An antibody Fv against a Bacteroidota 2Fe-2S ferredoxin-type domain

The starting design is an antibody Fv that sits across two strands and their connecting turn in the target, a 2Fe-2S ferredoxin-type domain-containing protein from Bacteroidota. All structures and binding effects described here are inferred by computation, not measured.

Target sequence: MPSDKSNIPLTLVYKGEYYPIRTYVNEYCSLMTLVSNRLAIPGFGLCCGMGSCGTCMVMMGSKHSSISRPVLACDIQVDDELSNTQINIPETRY

Starting design: VH: EVTLKESGPALVKPTQTLTLTCTFSGFSFTNPELQLGWIRQPPGKALEWLANIHYDDDKRYNPSLKNRLTISKDTSKNQVVLTMTNMDPVDTATYYCARTYYNYVDVWGQGTMVTVSS VL: DIQMTQSPSSLSASVGDRVTITCLASEDFPDALAWYQQKPGKAPKLLIYAADTLESGVPSRFSGSGSGTDYTLTISSLQPEDFATYYCQQKLFGITTFGGGTKVEIK

Backbone model:
């Protein structure tokens, strides 16, 4: 099936561990949902959309660059612009 | 100065449980990018990773050995402990305590030789 | 499972030779690739991380590079203290895997 050939590579980074994964356009409704489905991160995405959500914030950069920027994962579409990105997911707060 | 020092028995009989302790100093084990763990090397053979532990007690095990391994920590004593059950002569190796930063080992202990024989 | 194929398993070389060691990784991910040097009776020592970045205090004759899943460690002019065993390593998905090692011996 065409959608079974995931062609968007990206890397999730959490607690210093690297998770190279593949996705396809609109497999998830947002980067937040992608992260939640692929990693078990306590508290990630809780309260997102309630006006004060910082729990879906991640650092987005390229696979081969130290330059990254903060984004809200709920605002990021799963599309070809994720290709070869690195998503650094901050440690959950207790 | 960052140091890792292994301690435990030099000789274990087949079927017994091995317990190794790593005492670390020179850093606080609170940084989420750090892991402490164990790597072994049979005489004349390659390195084999065994287990890692995060500061928040999240654990990682070599899949081929995970039902024999337990890693734990006692941060009040600056210790990480490996337990390996059902030891066999093929488990004879030097066992290293190791600190991993992100995805590479930046600090190694001196290693402790464990011989498994009757 | 992640696998690392390291070649050659041993080589003989003379002081001053250029030496190249190859590691075939399961994944094209240079940030996860490291090289270690181990001398007999000693713990390994980190040489290179992120495929091409030298650890502090490592001589500049050591270099690392990668293309796709092929990674190389190069010693541009072999010195007497470089006779040792070298290991590549990759850590992904929380799993650490070492190559089989390459022993560099005096010719």
């Amino acid at each position: 099936m065409p959608s079974d050939k995931s062609n968007i590579p990206l890397t999730l980074v959490y607690k210093g561990e690297y998770y190279p994964i593949r996705t396809y356009v609109n497999e998830y409704c947002s980067l937040m949902t992608l992260v939640s489905n692929r990693l078990a991160i306590p508290g990630f995405g809780l309260c997102c959309g309630m006006g004060s959500c910082g729990t879906c914030m991640v650092m987005m950069g390229s696979k081969h660059s130290s330059i990254s920027r903060p984004v809200l994962a709920c605002d990021i579409q799963v599309d070809d612009e994720l290709s070869n990105t690195q998503i650094n997911i901050p440690e959950t707060r207790y | 100065e960052v140091t890792l020092k292994e301690s435990g028995p030099a000789l274990v009989k087949p079927t017994q449980t091995l317990t190794l302790t790593c005492t670390f100093s020179g850093f606080s084990f609170t940084n989420p990018e750090l892991q402490l763990g164990w790597i072994r090397q049979p005489p004349g053979k390659a390195l084999e990773w065994l287990a890692n532990i995060h500061y928040d007690d999240d654990k990682r095990y070599n899949p081929s050995l995970k039902n024999r391994l337990t890693i734990s920590k006692d941060t009040s004593k600056n210790q990480v402990v490996l337990t390996m059950t059902n030891m066999d002569p093929v488990d004879t190796a030097t066992y290293y305590c190791a600190r991993t930063y992100y995805n590479y080992v930046d600090v190694w202990g001196q290693g402790t030789m464990v011989t498994v024989s009757s | 499972d992640i696998q690392m194929t390291q070649s050659p398993s041993s080589l003989s070389a003379s002081v001053g030779d250029r030496v190249t060691i190859t590691c075939l990784a399961s994944e094209d991910f240079p940030d996860a690739l490291a090289w270690y040097q181990q001398k007999p009776g000693k713990a390994p020592k980190l040489l290179i991380y992120a495929a091409d970045t030298l650890e502090s205090g490592v001589p500049s004759r050591f270099s690392g590079s990668g293309s796709g899943t092929d990674y190389t460690l190069t010693i541009s002019s072999l010195q007497p203290e470089d006779f040792a065993t070298y290991y590549c390593q990759q850590k992904l998905f929380g799993i650490t895997t070492f190559g089989g090692g390459t022993k560099v011996e005096i010719k």

Binder residues carry the prefix H: or L: for the heavy or light chain, and target residues have none. Numbering runs sequentially along each chain rather than following an antibody scheme.

In CDR-H2, H:Asp56 and H:Asp58 form salt bridges with Lys15, while H:His54 lies against that lysine and hydrogen-bonds to Glu17. Glu17 also pairs with H:Arg60 and L:Lys91. H:Tyr55 hydrogen-bonds to Glu91, whose negative charge lies close to that of H:Asp56. From CDR-H3, H:Tyr102 covers Gly16 and Tyr18, and H:Asn103 also meets Tyr18.

In CDR-L3, L:Phe93 makes a main-chain hydrogen bond with the backbone of Tyr18 and rests against Tyr19 and Pro20, with L:Leu92 also on Pro20. CDR-L1 reaches Thr11, Tyr18, Lys63 and His64. Each variant is compared with its parent, the best design up to that point.

1. L:L92V is expected to enhance affinity and becomes the parent. The shorter, β-branched valine keeps the leucine's contact with Pro20. Elsewhere, H:Tyr102 gains Val13 and L:Pro30 gains Pro20, while the H:Arg60 salt bridge to Glu17, the L:Asp28 backbone hydrogen bond to Lys63 and the L:Phe29 contact with Thr11 disappear. A smaller side chain may let the surrounding loops settle better against the strands.

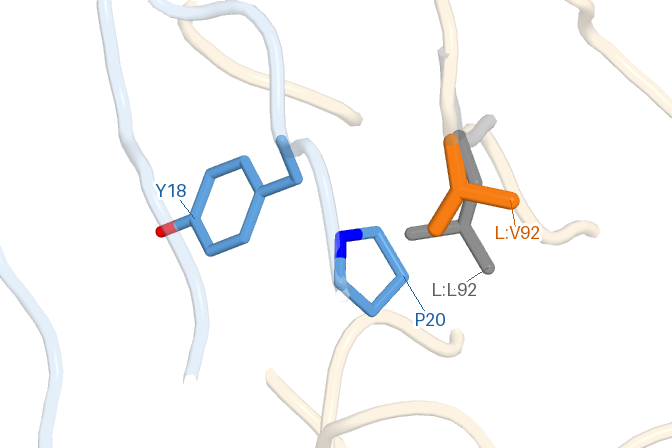
L:L92V beside Tyr18 and Pro20, with the old side chain in gray, the new one in orange and target residues in blue. In every panel, a dashed line is a polar contact in that particular model; some don't hold up in repeat predictions, and the text doesn't count them.

2. H:Y102V is strongly disfavored by the calculation. In the parent, this CDR-H3 tyrosine spans Val13, Gly16 and Tyr18; with valine, the Fv cannot be placed reliably. Glycine leaves the backbone exposed to a flat ring, and valine is probably too short to cover the same surface.

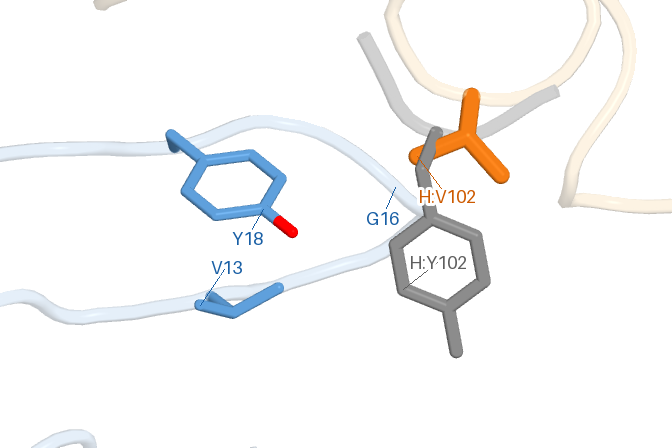
H:Y102V with target residues Val13, Gly16 and Tyr18.

3. H:D58S is expected to reduce affinity, and the parent stands. The aspartate's salt bridge to Lys15 is lost, and serine finds no lasting partner. Packing between H:His54 and Glu17 and between H:Tyr55 and Glu91 also goes, although L:Asp31 picks up Lys63. The charge pair seems to help hold CDR-H2 against the target.

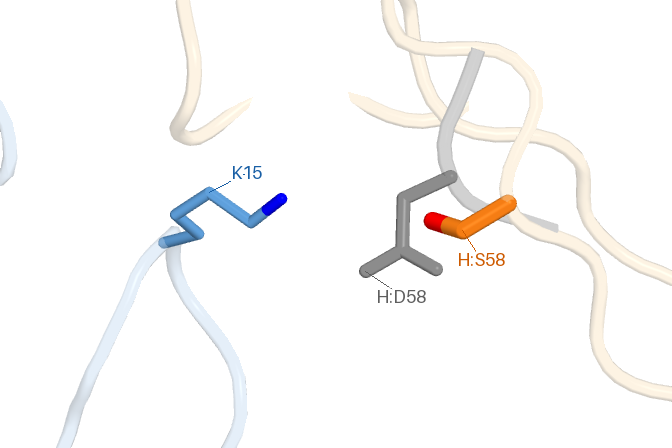
H:D58S and target residue Lys15.

4. L:P30W is predicted to be harmless but brings no gain, so it is not kept. The CDR-L1 proline touches Thr11 and Pro20, whereas tryptophan touches Thr11 and Lys63. The H:Arg60 salt bridge to Glu17 returns, and a hydrogen bond from the L:Gly94 backbone to Glu17 is lost. Tolerance of so large a ring suggests spare room at this position.

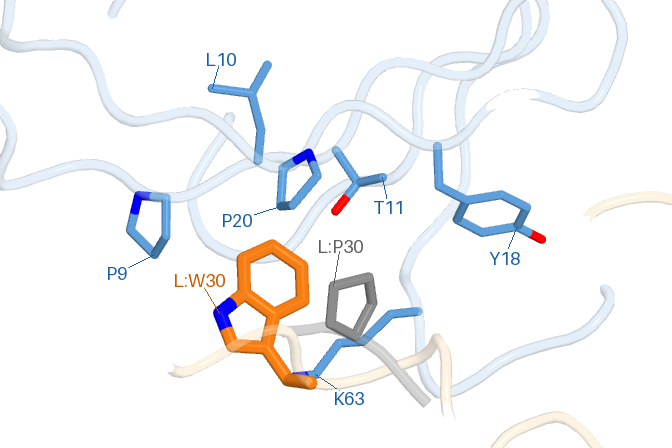
L:P30W among target residues including Thr11, Tyr18, Pro20 and Lys63.

5. H:N103M/L:P30A/L:D31E is favored by the calculation, and all three replacements pass into the new parent. H:Met103 lies against Tyr18 as the asparagine did, and L:Ala30 keeps the proline's contacts with Thr11 and Pro20. L:Glu31 only grazes His64, to which the aspartate was hydrogen-bonded. L:Ala32 now meets Tyr18, while H:Tyr55 loses its packing with Glu91 and H:Arg60 its hydrogen bond to Tyr19. Methionine may suit the Tyr18 ring better than a polar amide does, but the gain cannot be assigned to any one replacement.

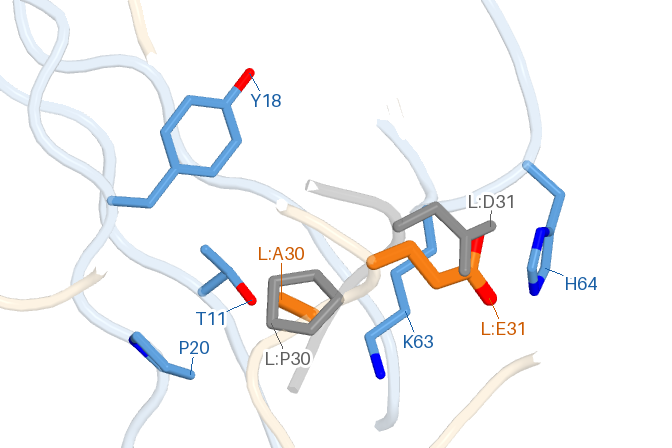
L:P30A/L:D31E with Thr11, Tyr18, Pro20, Lys63 and His64 of the target.

6. L:F93N makes the Fv much less likely to bind, by the model. Asparagine preserves the main-chain bond to Tyr18 but gives up the ring's contacts with Tyr19 and Pro20. H:Tyr102 also loses Val13, L:Ala30 loses Thr11 and L:Ala32 loses Tyr18. New CDR-H2 contacts with Glu17, Tyr19 and Glu91 do not compensate. The backbone bond apparently needs side-chain packing alongside it.

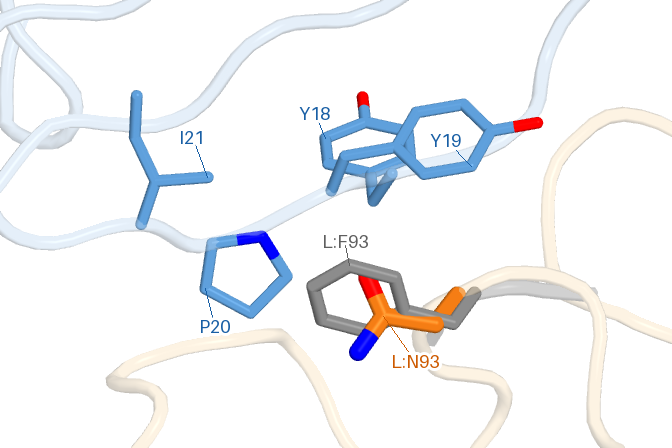
L:F93N beside the target strand from Tyr18 to Ile21.

7. H:Q35Y/L:E31H/L:V92M is predicted to be very harmful. In the parent, H:Gln35 of CDR-H1 hydrogen-bonds to Glu17, L:Glu31 brushes His64 and L:Val92 sits on Pro20. The variant has no dependable binding orientation, so its contacts cannot be read. Extra bulk at H:35 or L:92 could crowd the interface, but the three effects are not separable.

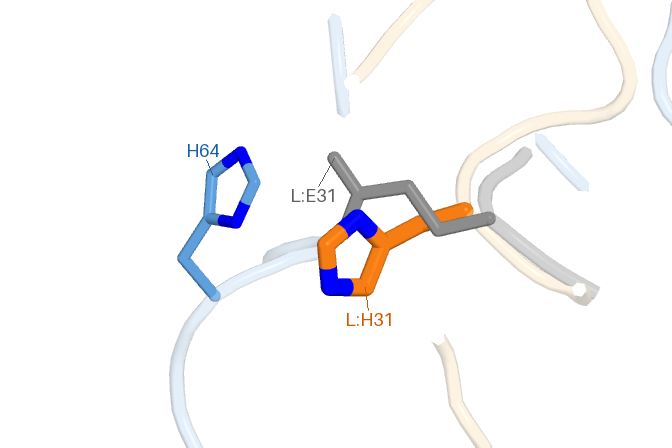
L:E31H near His64, with the variant superimposed on the parent's pose.

8. H:H54D/H:D56Q/L:A30S is expected to reduce affinity sharply. The parent holds Lys15 through the H:Asp56 salt bridge and through H:His54, which lies against it and hydrogen-bonds to its backbone. Both partners change here, as does the alanine facing Thr11 and Pro20, and no convincing complex emerges. Disruption around Lys15 is a plausible cause, though the serine may contribute.

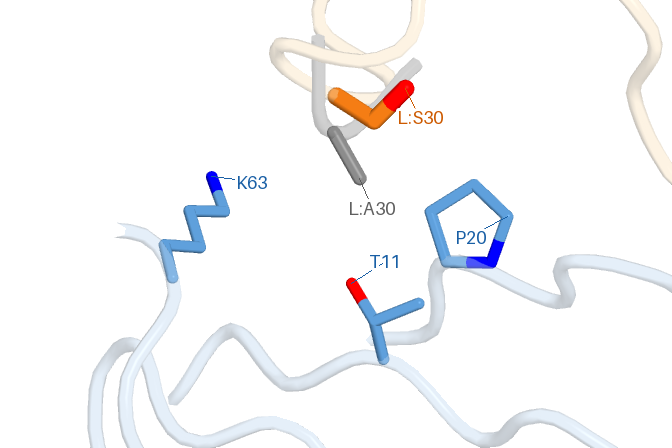
L:A30S with Thr11, Pro20 and Lys63, the variant overlaid on the parent's pose.

9. L:F93Y leaves predicted affinity about the same, and phenylalanine stays in the parent. Tyrosine retains both the main-chain bond to Tyr18 and the packing against Tyr19 and Pro20. It adds a hydrogen bond to the Pro20 backbone and one from its own backbone to Glu17. These bring no clear benefit, perhaps because they largely replace bonds to water.

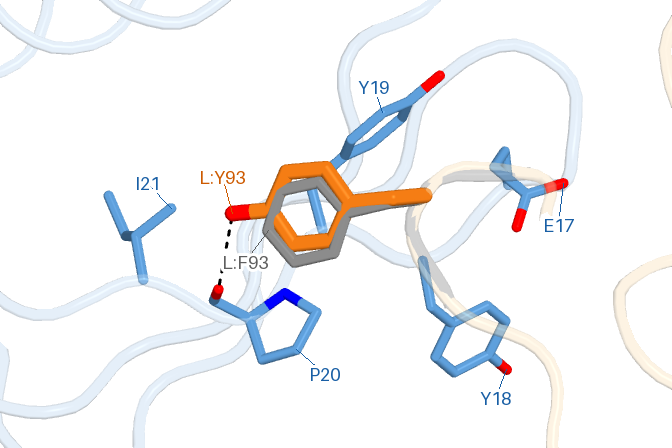
L:F93Y along target residues Glu17 to Ile21.

10. H:E33W/H:D56R/H:Y102V is heavily disfavored by the calculation, which finds no trustworthy placement for it. Tryptophan replaces a CDR-H1 glutamate that lies against Gly16, arginine puts a positive charge where aspartate paired with Lys15, and valine removes the ring over Val13, Gly16 and Tyr18. H:Y102V was already very damaging alone in variant 2, so little can be concluded about the other two.

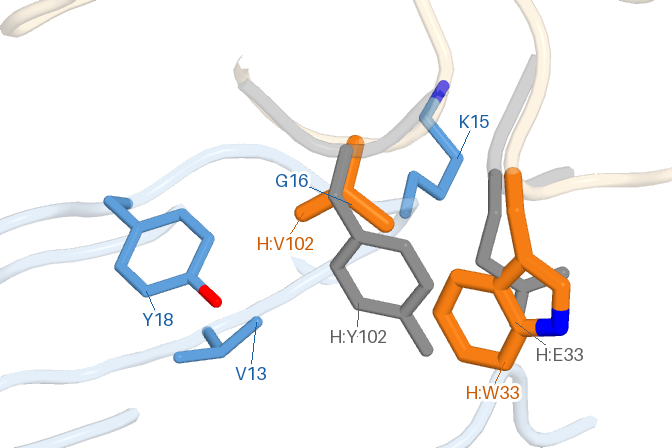
H:E33W/H:Y102V with Val13, Lys15, Gly16 and Tyr18, the variant set onto the parent's pose.

11. L:F93G is expected to reduce affinity greatly, and the bound arrangement becomes uncertain. Glycine could in principle still bond to the Tyr18 backbone, but it offers Tyr19 and Pro20 no side chain. It may also make CDR-L3 more flexible just where the loop pairs with the target strand.

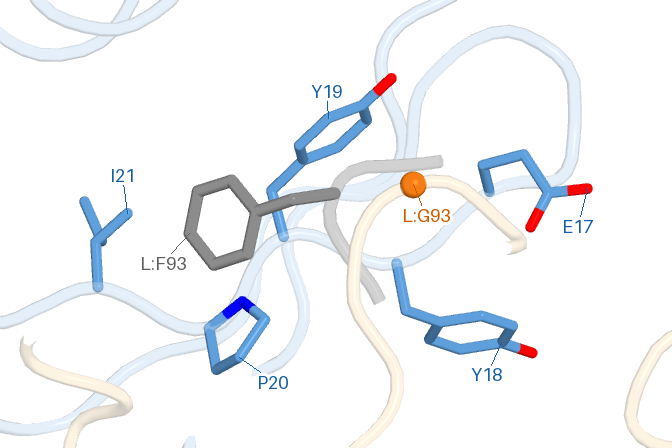
L:F93G next to the Glu17 to Ile21 stretch of the target.

12. With L:F93M, the Fv is far less likely to bind, by the model. No reliable complex is available to show whether methionine reaches Tyr19 and Pro20 as phenylalanine does. Since tyrosine is tolerated and asparagine, glycine and methionine are not, the position appears to need a flat aromatic ring, with hydrophobicity alone being insufficient.

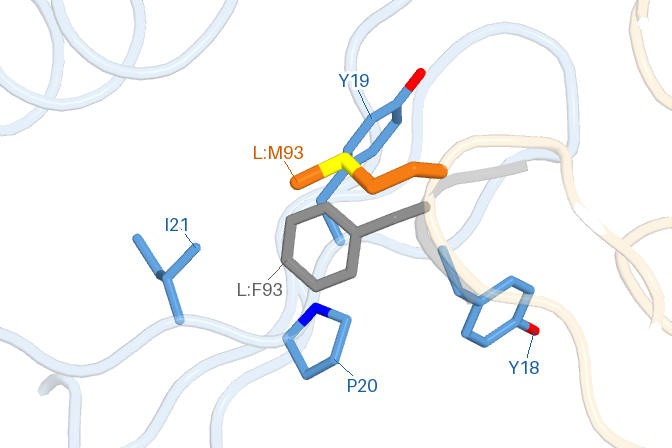
L:F93M with Tyr18, Tyr19, Pro20 and Ile21.

13. H:D58W is predicted to be severely harmful. It removes a carboxylate that pairs with Lys15 and leaves the Fv without a well-defined position on the target. Serine here cost less, although in an earlier parent, which suggests that the indole adds a steric problem to the loss of charge.

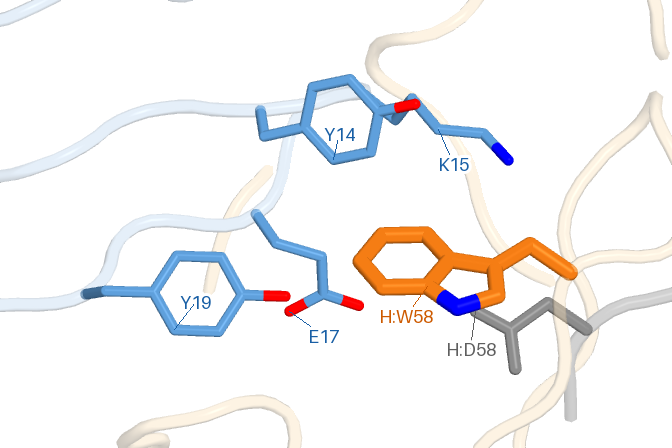
H:D58W with target residues Tyr14, Lys15, Glu17 and Tyr19.

14. L:V92Y is strongly disfavored by the calculation. Valine fits against Pro20, whereas the tyrosine variant cannot be positioned with confidence. Together with the gain on going from leucine to valine, this points to a confined space that suits a compact side chain.

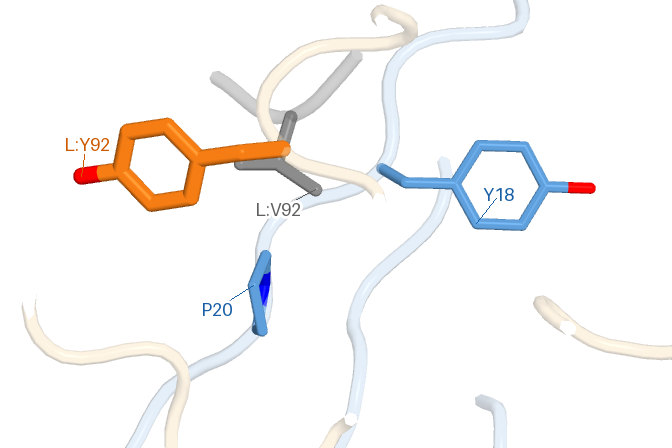
L:V92Y beside Tyr18 and Pro20.

15. H:D56P is expected to reduce affinity by a large margin. Proline removes the like-charge approach to Glu91, but also the salt bridge to Lys15, and makes no persistent contact itself. The Fv shifts: H:Asp58 loses Lys15 too, H:Tyr55 loses its hydrogen bond to Glu91 and H:Tyr102 leaves Val13, while H:Arg60 engages Glu17 and H:Met103 reaches Pro20. Proline's constrained backbone may reshape CDR-H2, so charge need not be the whole explanation.

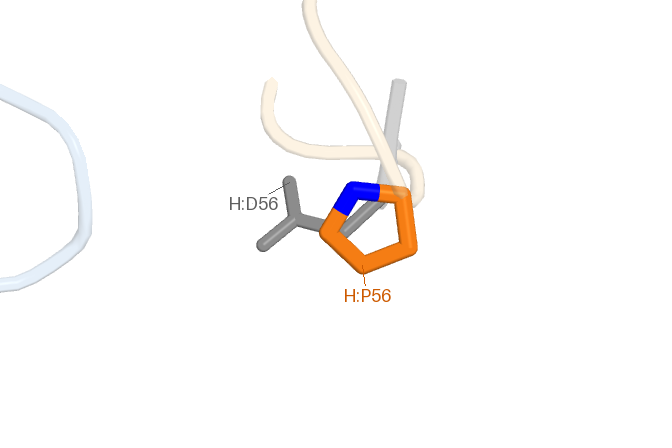
H:D56P, with the parent superimposed on the variant's pose and no target residue near enough to draw.

16. H:H54Y leaves the Fv much less likely to bind, by the model. Histidine nestles against Lys15 and hydrogen-bonds to its backbone, but tyrosine yields no credible bound structure. Its longer side chain probably cannot reproduce that geometry in the same space.

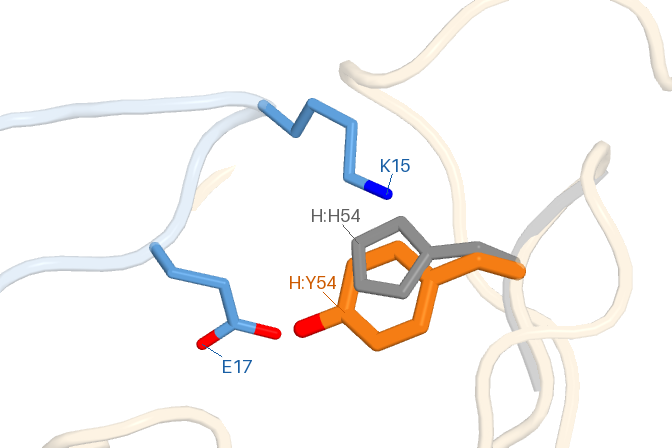
H:H54Y near Lys15 and Glu17, with the variant placed in the parent's pose.

17. L:F29L is predicted to be helpful and is kept. In CDR-L1, both the parent's phenylalanine and the new leucine make only glancing contact with Pro20. H:Tyr55 regains its packing with Glu91, while L:Ala30 loses Thr11 and the L:Gly94 backbone loses its hydrogen bond to Glu17. These contacts do not explain the improvement.

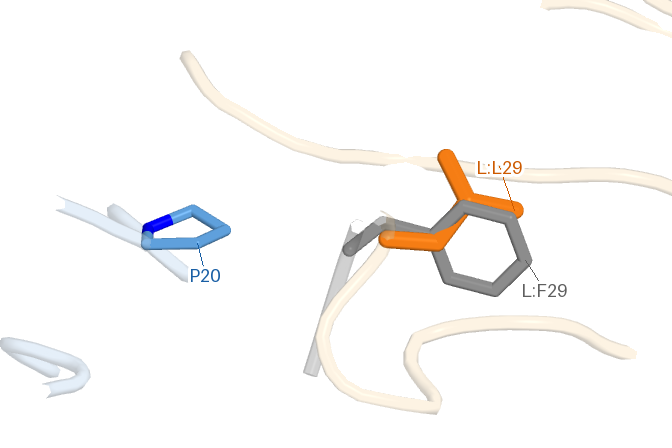
L:F29L and target residue Pro20.

The best design overall is variant 17, which carries H:N103M/L:F29L/L:P30A/L:D31E/L:L92V. The calculation favors it greatly over the starting design, though confidence in its predicted interface is moderate.

Final design: VH: EVTLKESGPALVKPTQTLTLTCTFSGFSFTNPELQLGWIRQPPGKALEWLANIHYDDDKRYNPSLKNRLTISKDTSKNQVVLTMTNMDPVDTATYYCARTYYMYVDVWGQGTMVTVSS VL: DIQMTQSPSSLSASVGDRVTITCLASEDLAEALAWYQQKPGKAPKLLIYAADTLESGVPSRFSGSGSGTDYTLTISSLQPEDFATYYCQQKVFGITTFGGGTKVEIK

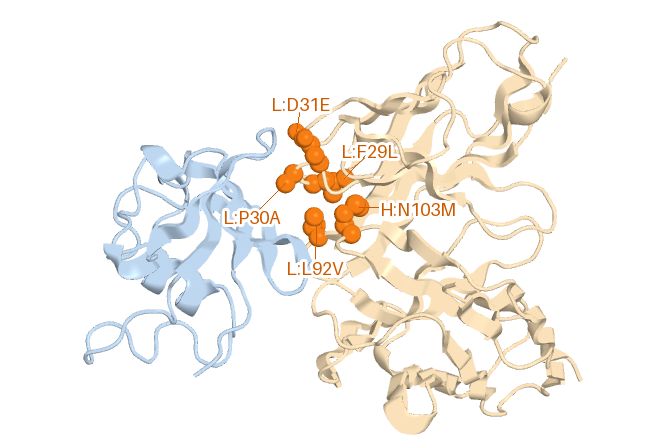
The whole final complex, with the target in pale blue, the binder in pale orange and side chains that differ from the start as orange spheres.

The predictions favor a binder that holds the target from Lys15 to Pro20, with polar groups at the turn and rings along the strand. Around Lys15, they favor aspartates at H:56 and H:58 and histidine at H:54. In the final model, H:Gln35 and L:Lys91 serve Glu17 and H:Tyr55 serves Glu91, although none of these was tested alone. Along the strand, the preference is for tyrosine at H:102 over Val13, Gly16 and Tyr18, phenylalanine or tyrosine at L:93 against Tyr19 and Pro20, and a compact valine at L:92.

The room for adjustment appears to lie in CDR-L1 and at H:103. Leucine is favored at L:29, while H:Met103, L:Ala30 and L:Glu31 are supported only as a set. By the model, the changes to avoid are stripping the ring from H:102 or L:93, removing the acidic partners of Lys15, putting proline at H:56, and placing large aromatic side chains at H:54, H:58 or L:92.